Biochemist: The target is the chemotaxis protein CheX from Breoghania, possibly just one domain of it. Where does our nanobody sit?

Structural biologist: On a patch of helices and loops that includes the end of the target chain. All the structures and outcomes we discuss are computed, not measured.

Biochemist: The target sequence is: MLIINLPEHLDIEAASDLKATLTAEDGGDRAVCVNAQQVSRVGTACIQVLLSAGRSLSTEGRTFTINAPSPAFLAACADLGLVEELQRWSTD

The starting nanobody, numbered sequentially rather than by an antibody scheme, is: QVQLVETGGGLVQPGGSLRLSCTASGFTLSSYWMTWYRQAPGKQRELVAVIGRGKGTTNYTDSVRGRFTISRDNTKNMVYLQMNSLKPEDTAVYYCNVFGGNSWGQGTQVTVSS

Here is the predicted structure of the unmutated complex.
């Protein structure tokens, strides 16, 4: 299982790092678990990277999970119309 | 008809406590992440607390963490917000909603003042 702990500020640098990490998982067999508990500021680039990874992993039949999303993370997802995707990827 | 009704607001002194309730009709809360928002005069509505649909995992904005507790009772189709150690900055109209919902109740006014 690959565990990704999102930083407090999901800025452009965080989006680049996240994309690199998730791209390295393309074609792999690990489940991916993203912890979003600490997020307080959200740039849309990070949300788009997560959306792309979630869709790609679903196509491969792999588990993609977003855990404990903060209010800031949830608000950003709702603003982008991604409520159903977030609910699909959350264990709780 | 889907409705959300918030109750339990009032006037309280700093350091006091209030418990807000949210009653849903027309749908079953257990299938949804439930949220509490607040809107102070002249400010945008902000999401302050969330509770998950399964194990009931909770999260909070930093300004209320450790003071507010969101909970749910799926058998009563209700969500609660226990607010302790209230500060004047908590003065707002409080709303509950499903995560991502765009249909709002009237809210319940919380006023924290000496």
């Amino acid at each position: 299982m690959l565990i990704i702990n999102l930083p407090e500020h999901l800025d452009i640098e965080a989006a680049s790092d996240l994309k690199a990490t998730l791209t390295a998982e393309d074609g792999g067999d690990r489940a991916v678990c993203v912890n979003a508990q600490q997020v307080s500021r959200v740039g849309t680039a990070c949300i788009q990277v997560l959306l792309s990874a979630g869709r790609s992993l679903s196509t491969e039949g792999r588990t993609f999970t977003i855990n404990a999303p903060s209010p800031a993370f949830l608000a950003a997802c709702a603003d982008l119309g991604l409520v159903e995707e977030l609910q699909r990827w959350s264990t709780d | 008809q889907v409705q959300l009704v918030e109750t339990g607001g009032g006037l309280v002194q700093p350091g006091g406590s209030l418990r807000l309730s949210c009653t849903a009709s027309g749908f079953t809360l257990s299938s949804y992440w439930m949220t509490w928002y607040r809107q102070a005069p002249g400010k945008q509505r902000e999401l302050v607390a969330v509770i998950g649909r399964g194990k009931g995992t909770t999260n909070y904005t930093d300004s209320v963490r450790g003071r507010f507790t969101i909970s749910r009772d799926n058998t009563k189709n209700m969500v609660y917000l226990q607010m302790n150690s209230l500060k004047p900055e908590d003065t707002a109209v409080y709303y509950c909603n499903v995560f991502g919902g765009n249909s709002w109740g009237q809210g319940t006014q919380v006023t924290v003042s000496s």

The first edit is V50W, in CDR2, where the binder's Val50 rests against the target's Leu74.

Structural biologist: It is predicted to impair binding, and no reliable pose emerges. Tryptophan is probably too bulky for the space beside Leu74.

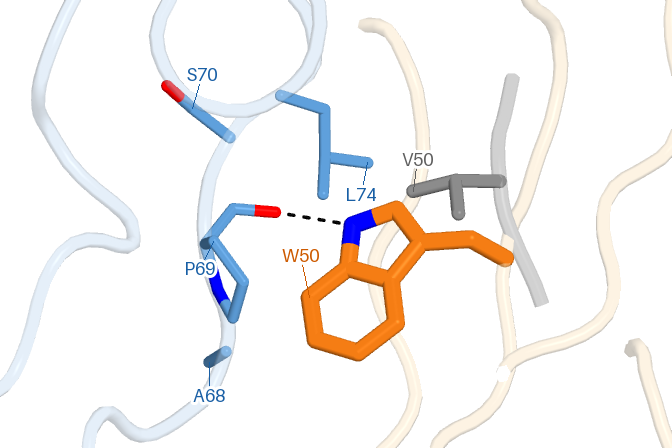
V50W near the target's Ala68, Pro69, Ser70 and Leu74, with the old side chain gray, the new one orange and target residues blue. Throughout, dashed lines are the polar contacts of just the one model drawn; a bond that most other predictions lack is treated as absent in the text.

Biochemist: What about V50S/G52R/G100S? Besides Val50 on Leu74, the binder's Gly52 grazes the target's Asp92, and its Gly100 grazes the target's Val83.

Structural biologist: Together they are predicted to impair binding, leaving the pose uncertain. Serine may give up a useful hydrophobic contact at 50, but the edits cannot be separated.

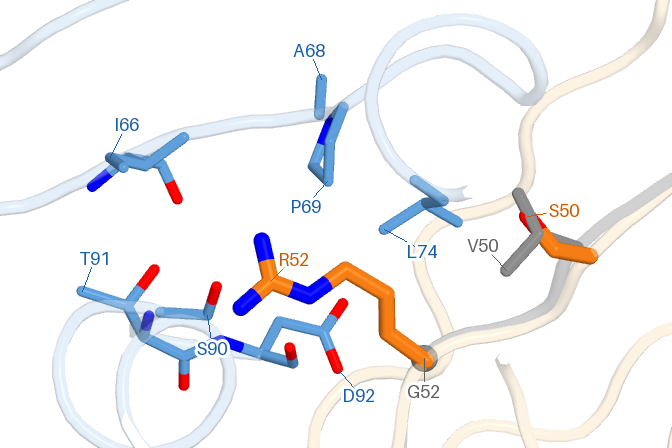
G52R and V50S, laid onto the earlier pose, near the target's Pro69, Leu74 and Asp92.

Biochemist: Next is N59Y. The binder's Asn59 hydrogen-bonds to the target backbone at Gln37 and Ala68, and lies against Pro69, Ser70 and Pro71.

Structural biologist: The prediction is impaired binding, with no dependable placement. A compact amide can both donate and accept hydrogen bonds, and tyrosine's long ring probably cannot reproduce that geometry.

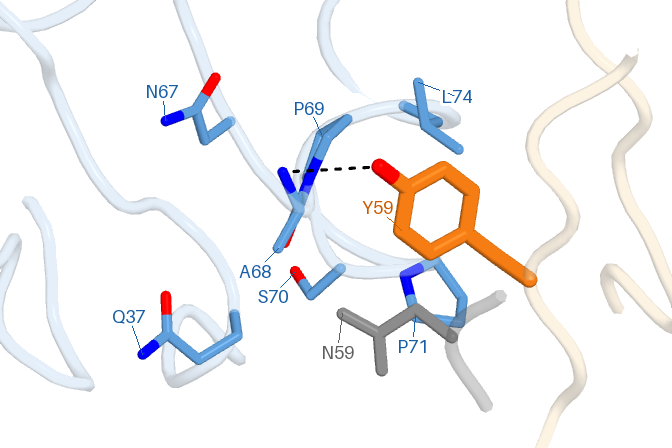
N59Y near the target's Gln37, Ala68, Pro69, Ser70 and Pro71.

Biochemist: And R53L/F99N? The binder's Arg53 touches the target's Gln87 and hydrogen-bonds to its backbone. Phe99, in CDR3, sits against the target's Leu74, Ala78, Val83 and Leu86.

Structural biologist: This pair is predicted to impair binding, and the pose is unresolved. Leucine has no side-chain donor and asparagine is a poor partner for a greasy patch, so either could be responsible.

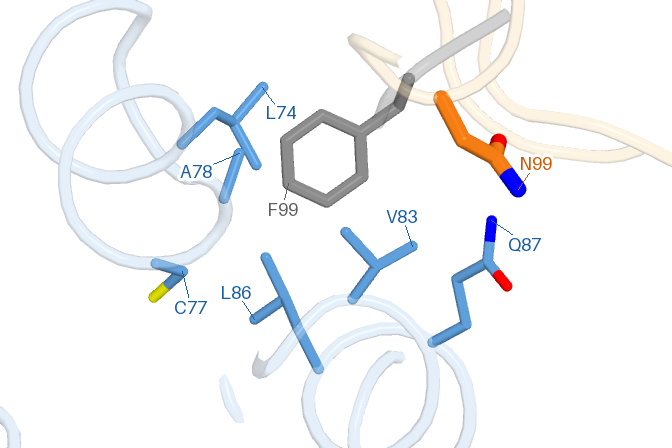
F99N, laid onto the earlier pose, near the target's Leu74, Ala78, Val83 and Leu86.

Biochemist: Then G52L/G54L, both in CDR2. Gly52 only brushes the target's Asp92, while Gly54 hydrogen-bonds to it through the backbone.

Structural biologist: These edits are predicted to improve binding and are carried forward. Leu52 packs against Asp92, and Leu54 keeps the backbone bond. The binder's Lys55 gains contact with Asp92, and its Trp33 reaches Gln87 as Arg53 lets go. The loop seems to fit more closely around the target's terminus, though neither leucine can be credited alone.

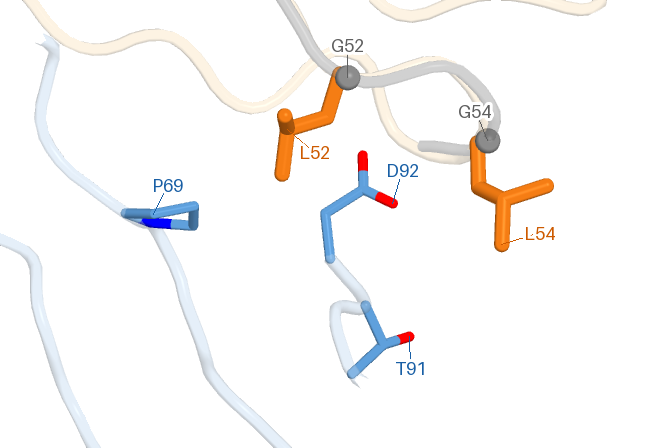
G52L/G54L near the target's Pro69, Thr91 and Asp92.

Biochemist: On that design, what does L54Q/K55R/G100Y do? Leu54 and Lys55 both hydrogen-bond to the target's Asp92, and Gly100 skims its Val83.

Structural biologist: It is predicted to impair binding greatly, with no trustworthy pose. Tyrosine could crowd the target where glycine fits, but the CDR2 edits may matter too.

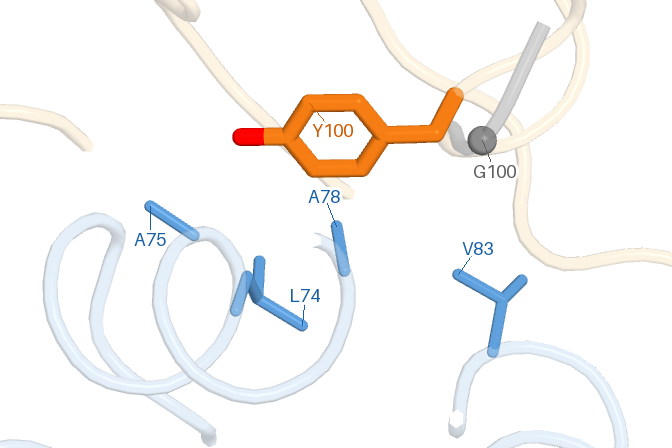
G100Y near the target's Leu74, Ala75, Ala78 and Val83.

Biochemist: In L52R/T57K, both old residues lie against the target's Asp92, and Thr57 also bonds to it through the backbone.

Structural biologist: Binding is predicted to be severely impaired, and the nanobody finds no clear position. Positive charges look attractive beside an aspartate, but these long side chains may not fit there.

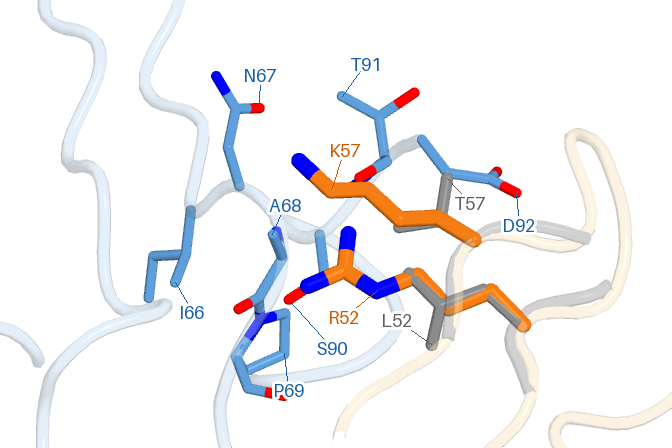
L52R/T57K, laid onto the earlier pose, near the target's Ala68, Pro69 and Asp92.

Biochemist: How about W33D/T57N/F99I? Trp33, in CDR1, covers the target's Pro69, Leu74, Leu86, Gln87 and Ser90. Thr57 holds Asp92, and Phe99 covers the patch around Val83.

Structural biologist: The combination is predicted to impair binding heavily, with no convincing pose. Removing both aromatic rings and putting a charge by Leu74 plausibly dismantles the hydrophobic core of the interface.

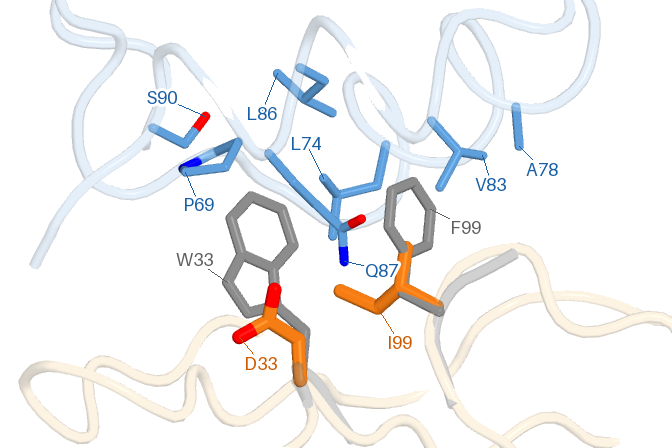
F99I and W33D, laid onto the earlier pose, near the target's Pro69, Leu74, Val83, Leu86 and Ser90.

Biochemist: And F99N alone? Phe99 now touches the target's Leu74, Ala78, Val83, Leu86 and Gln87.

Structural biologist: By itself it is predicted to impair binding greatly, again without a reliable pose. That isolates position 99: a small polar amide apparently cannot replace a ring on this largely nonpolar surface.

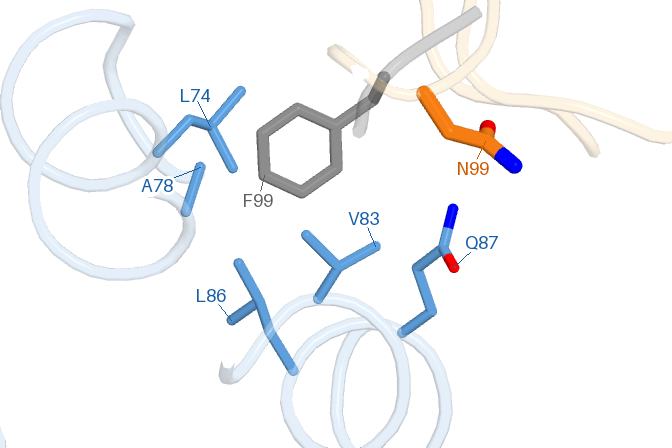
F99N, laid onto the earlier pose, near the target's Leu74, Ala78, Val83, Leu86 and Gln87.

Biochemist: Next comes G56E/T57W. Both old residues use their backbones to hydrogen-bond to the target's Asp92, and Thr57 also leans on it.

Structural biologist: They are predicted to impair binding sharply, and the pose is in doubt. Glutamate may repel Asp92, and tryptophan may crowd it.

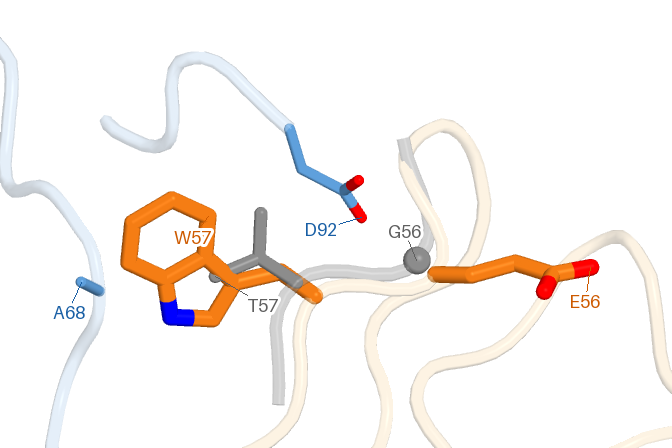
G56E/T57W near the target's Ala68 and Asp92.

Biochemist: What of G101S? That CDR3 glycine has no consistent contact with the target.

Structural biologist: Predicted binding is essentially unchanged, and the edit is not kept. Serine makes no lasting contact either, which probably explains the tolerance.

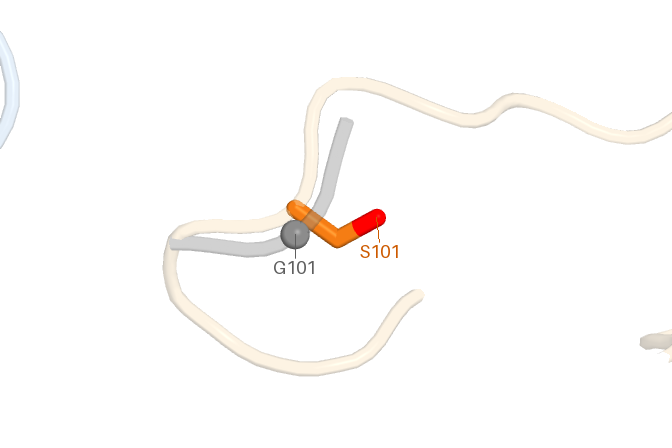
G101S, with no target residue close enough to be drawn.

Biochemist: Now L52F, where the binder's leucine lies against the target's Asp92.

Structural biologist: This is predicted to improve binding greatly, making it the best design so far. Phe52 touches the target's Ala68 and Pro69 as well as Asp92, while Trp33 gives up Pro69. Aromatic rings pack well on proline, and this one seems to span a space that leucine leaves open.

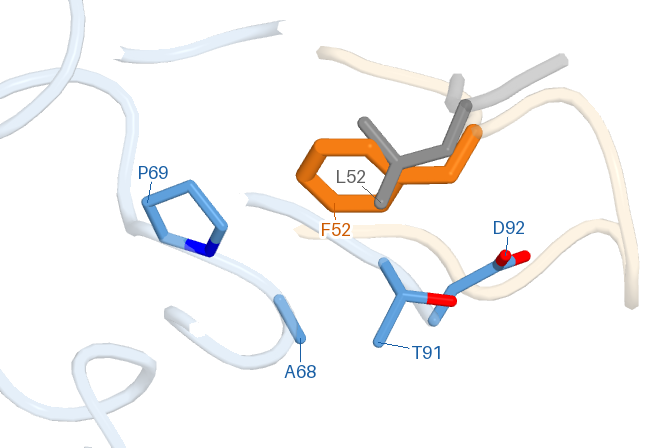
L52F near the target's Ala68, Pro69, Thr91 and Asp92.

Biochemist: From there, L29I/F99Y/G101S? Neither Leu29 nor Gly101 has a steady target contact, and Phe99 lies on the patch around the target's Leu74.

Structural biologist: The step is predicted to improve binding, so all three edits stay. Tyr99 keeps the nonpolar contacts, drops Gln87 and adds a hydrogen bond to the backbone of Leu74. Ile29 and Ser101 remain out of contact. The new hydroxyl is a plausible cause, but it is not tested alone.

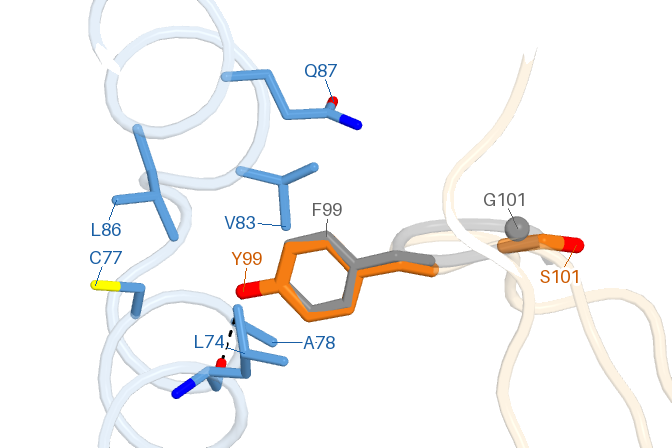
F99Y and G101S, with the target's Leu74, Ala78, Val83 and Leu86.

Biochemist: What about F52V/Y99Q? Phe52 covers the target's Ala68 and Pro69, and Tyr99 both packs against Leu74 and bonds to it.

Structural biologist: That is predicted to impair binding greatly, with no credible pose. Valine is short, and glutamine, although it can hydrogen-bond, lacks a ring's broad face, so both probably lose packing.

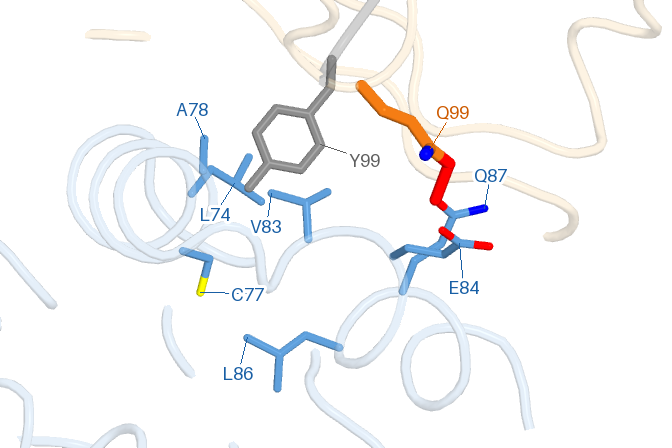
Y99Q near the target's Leu74, Ala78, Val83 and Leu86.

Biochemist: And the single edit F52I, replacing that same ring on Ala68 and Pro69?

Structural biologist: It too is predicted to impair binding substantially. Ile52 touches Pro69 and Asp92 but misses Ala68. The binder's Trp33 picks up Pro69, and its Thr57 shifts from Asp92 toward Ala68. Hydrophobicity alone seems insufficient, and a branched side chain may be the wrong shape.

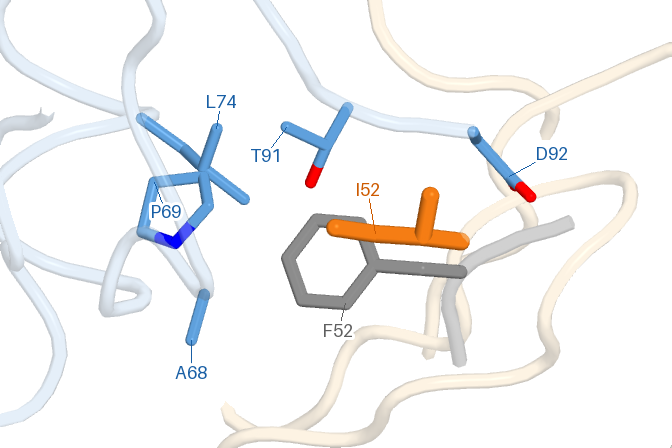
F52I near the target's Ala68, Pro69 and Asp92.

Biochemist: Then G56K. The backbone of Gly56 hydrogen-bonds to the target's Asp92.

Structural biologist: It is predicted to leave binding about the same, so glycine stays. Lys56 only grazes Asp92 and Thr57 stops packing there, but the binder's Trp33 and Arg53 gain hydrogen bonds to it. The contacts seem to be traded evenly.

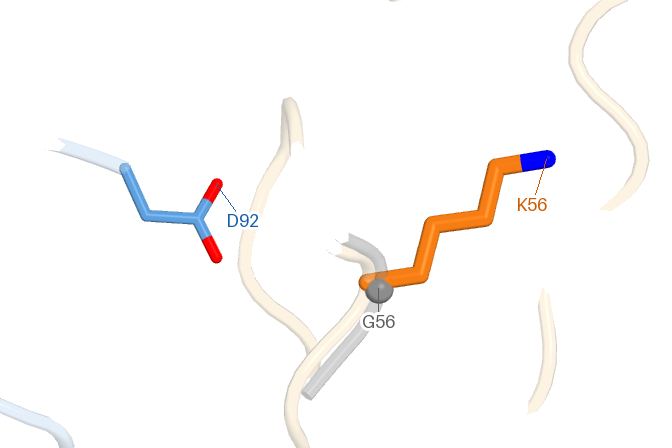
G56K near the target's Asp92.

Biochemist: How does L54G/T57I/Y99F fare? Leu54 bonds to the target's Asp92 through its backbone, Thr57 rests against Asp92, and Tyr99 bonds to the backbone of Leu74.

Structural biologist: There is little predicted change in binding, and the edits are not kept. Gly54 loses contact, Ile57 only brushes Ala68 and Asp92, and Phe99 packs without the hydrogen bond. The binder's Lys55 and Gly56 release Asp92, while Trp33 and Arg53 engage it. Perhaps that compensates, but the tyrosine hydroxyl does not look essential.

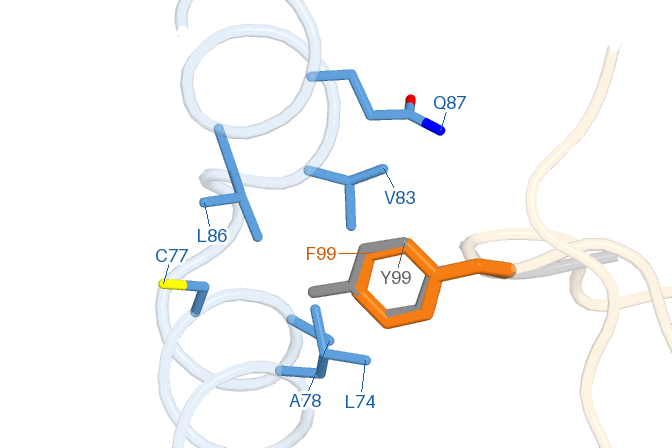
Y99F near the target's Leu74, Ala78, Val83 and Leu86.

Biochemist: What about F52W, again replacing the phenylalanine on the target's Ala68 and Pro69?

Structural biologist: Tryptophan is predicted to impair binding greatly. It touches Ala68, Pro69 and Asp92, but Gly56 loses its bond to Asp92 and Thr57 its packing, while Arg53 gains a backbone bond. Similar shifts are harmless with G56K, so the contacts do not explain the loss. The larger ring may simply fit poorly.

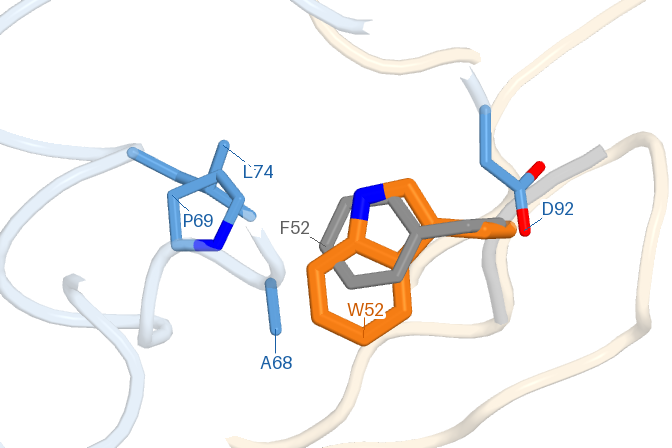
F52W near the target's Ala68, Pro69, Leu74 and Asp92.

Biochemist: And S30R, in CDR1, where Ser30 has no steady target contact?

Structural biologist: It is predicted to improve binding and is carried forward. Arg30 has no steady contact either. Elsewhere, Trp33 and Thr57 gain hydrogen bonds to Asp92, while Gly56 loses its bond and Thr57 its packing. The effect may be indirect, perhaps through added positive charge facing an acidic target, but the contacts give no clear answer.

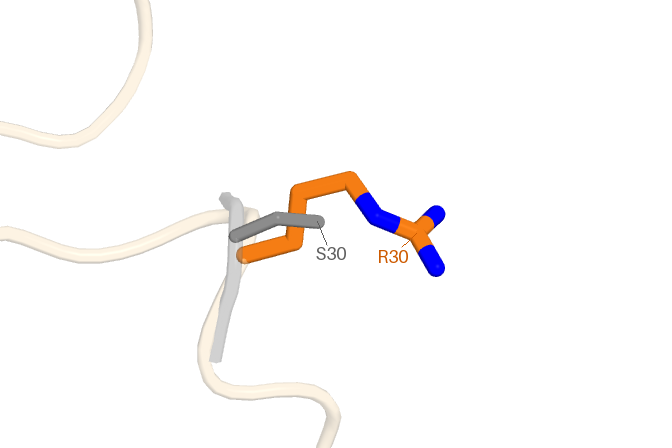
S30R, with no target residue close enough to be drawn.

Biochemist: Which design is best overall?

Structural biologist: That one, carrying L29I/S30R/G52F/G54L/F99Y/G101S. It is predicted to bind far better than the start, with a confidently modelled interface. Its sequence is: QVQLVETGGGLVQPGGSLRLSCTASGFTIRSYWMTWYRQAPGKQRELVAVIFRLKGTTNYTDSVRGRFTISRDNTKNMVYLQMNSLKPEDTAVYYCNVYGSNSWGQGTQVTVSS

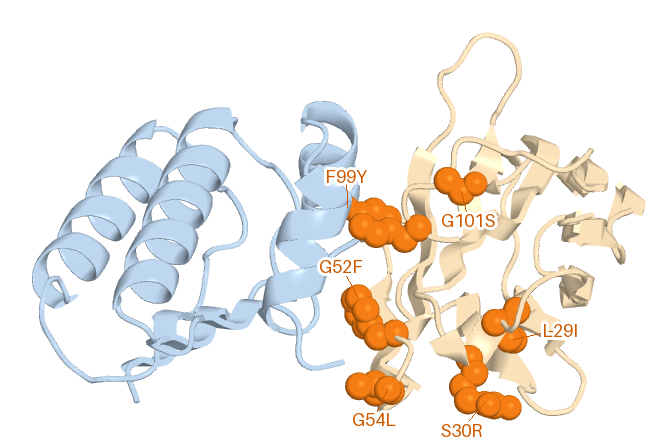
The whole final complex, with the target pale blue, the binder pale orange and side chains that differ from the start as orange spheres.

Biochemist: So what does this target want from a binder?

Structural biologist: The predictions favor aromatic cover for its nonpolar surface. Binder position 99 suits tyrosine or phenylalanine, lying over the target's Leu74, Ala78, Val83 and Leu86. Position 52 is more particular: on the target's Ala68 and Pro69, phenylalanine beats leucine, isoleucine and tryptophan. Trp33 spans the target's Leu74, Leu86, Gln87 and Ser90, though it is never edited alone, and the compact Val50 also rests on Leu74.

Around that core, the predictions favor Asn59 bonding to the target backbone at Gln37 and Ala68, and a CDR2 loop that holds the target's Asp92, largely through backbone hydrogen bonds whose exact partners can vary. Arginine at binder position 30 is favored too, for unclear reasons.

They argue against bulky rings at 50 or 59, a small polar residue at 99, and assuming that a positive side chain near Asp92 must help. Designs with lysine or tryptophan at 57, or arginine at 52, also fare poorly, though always alongside other edits.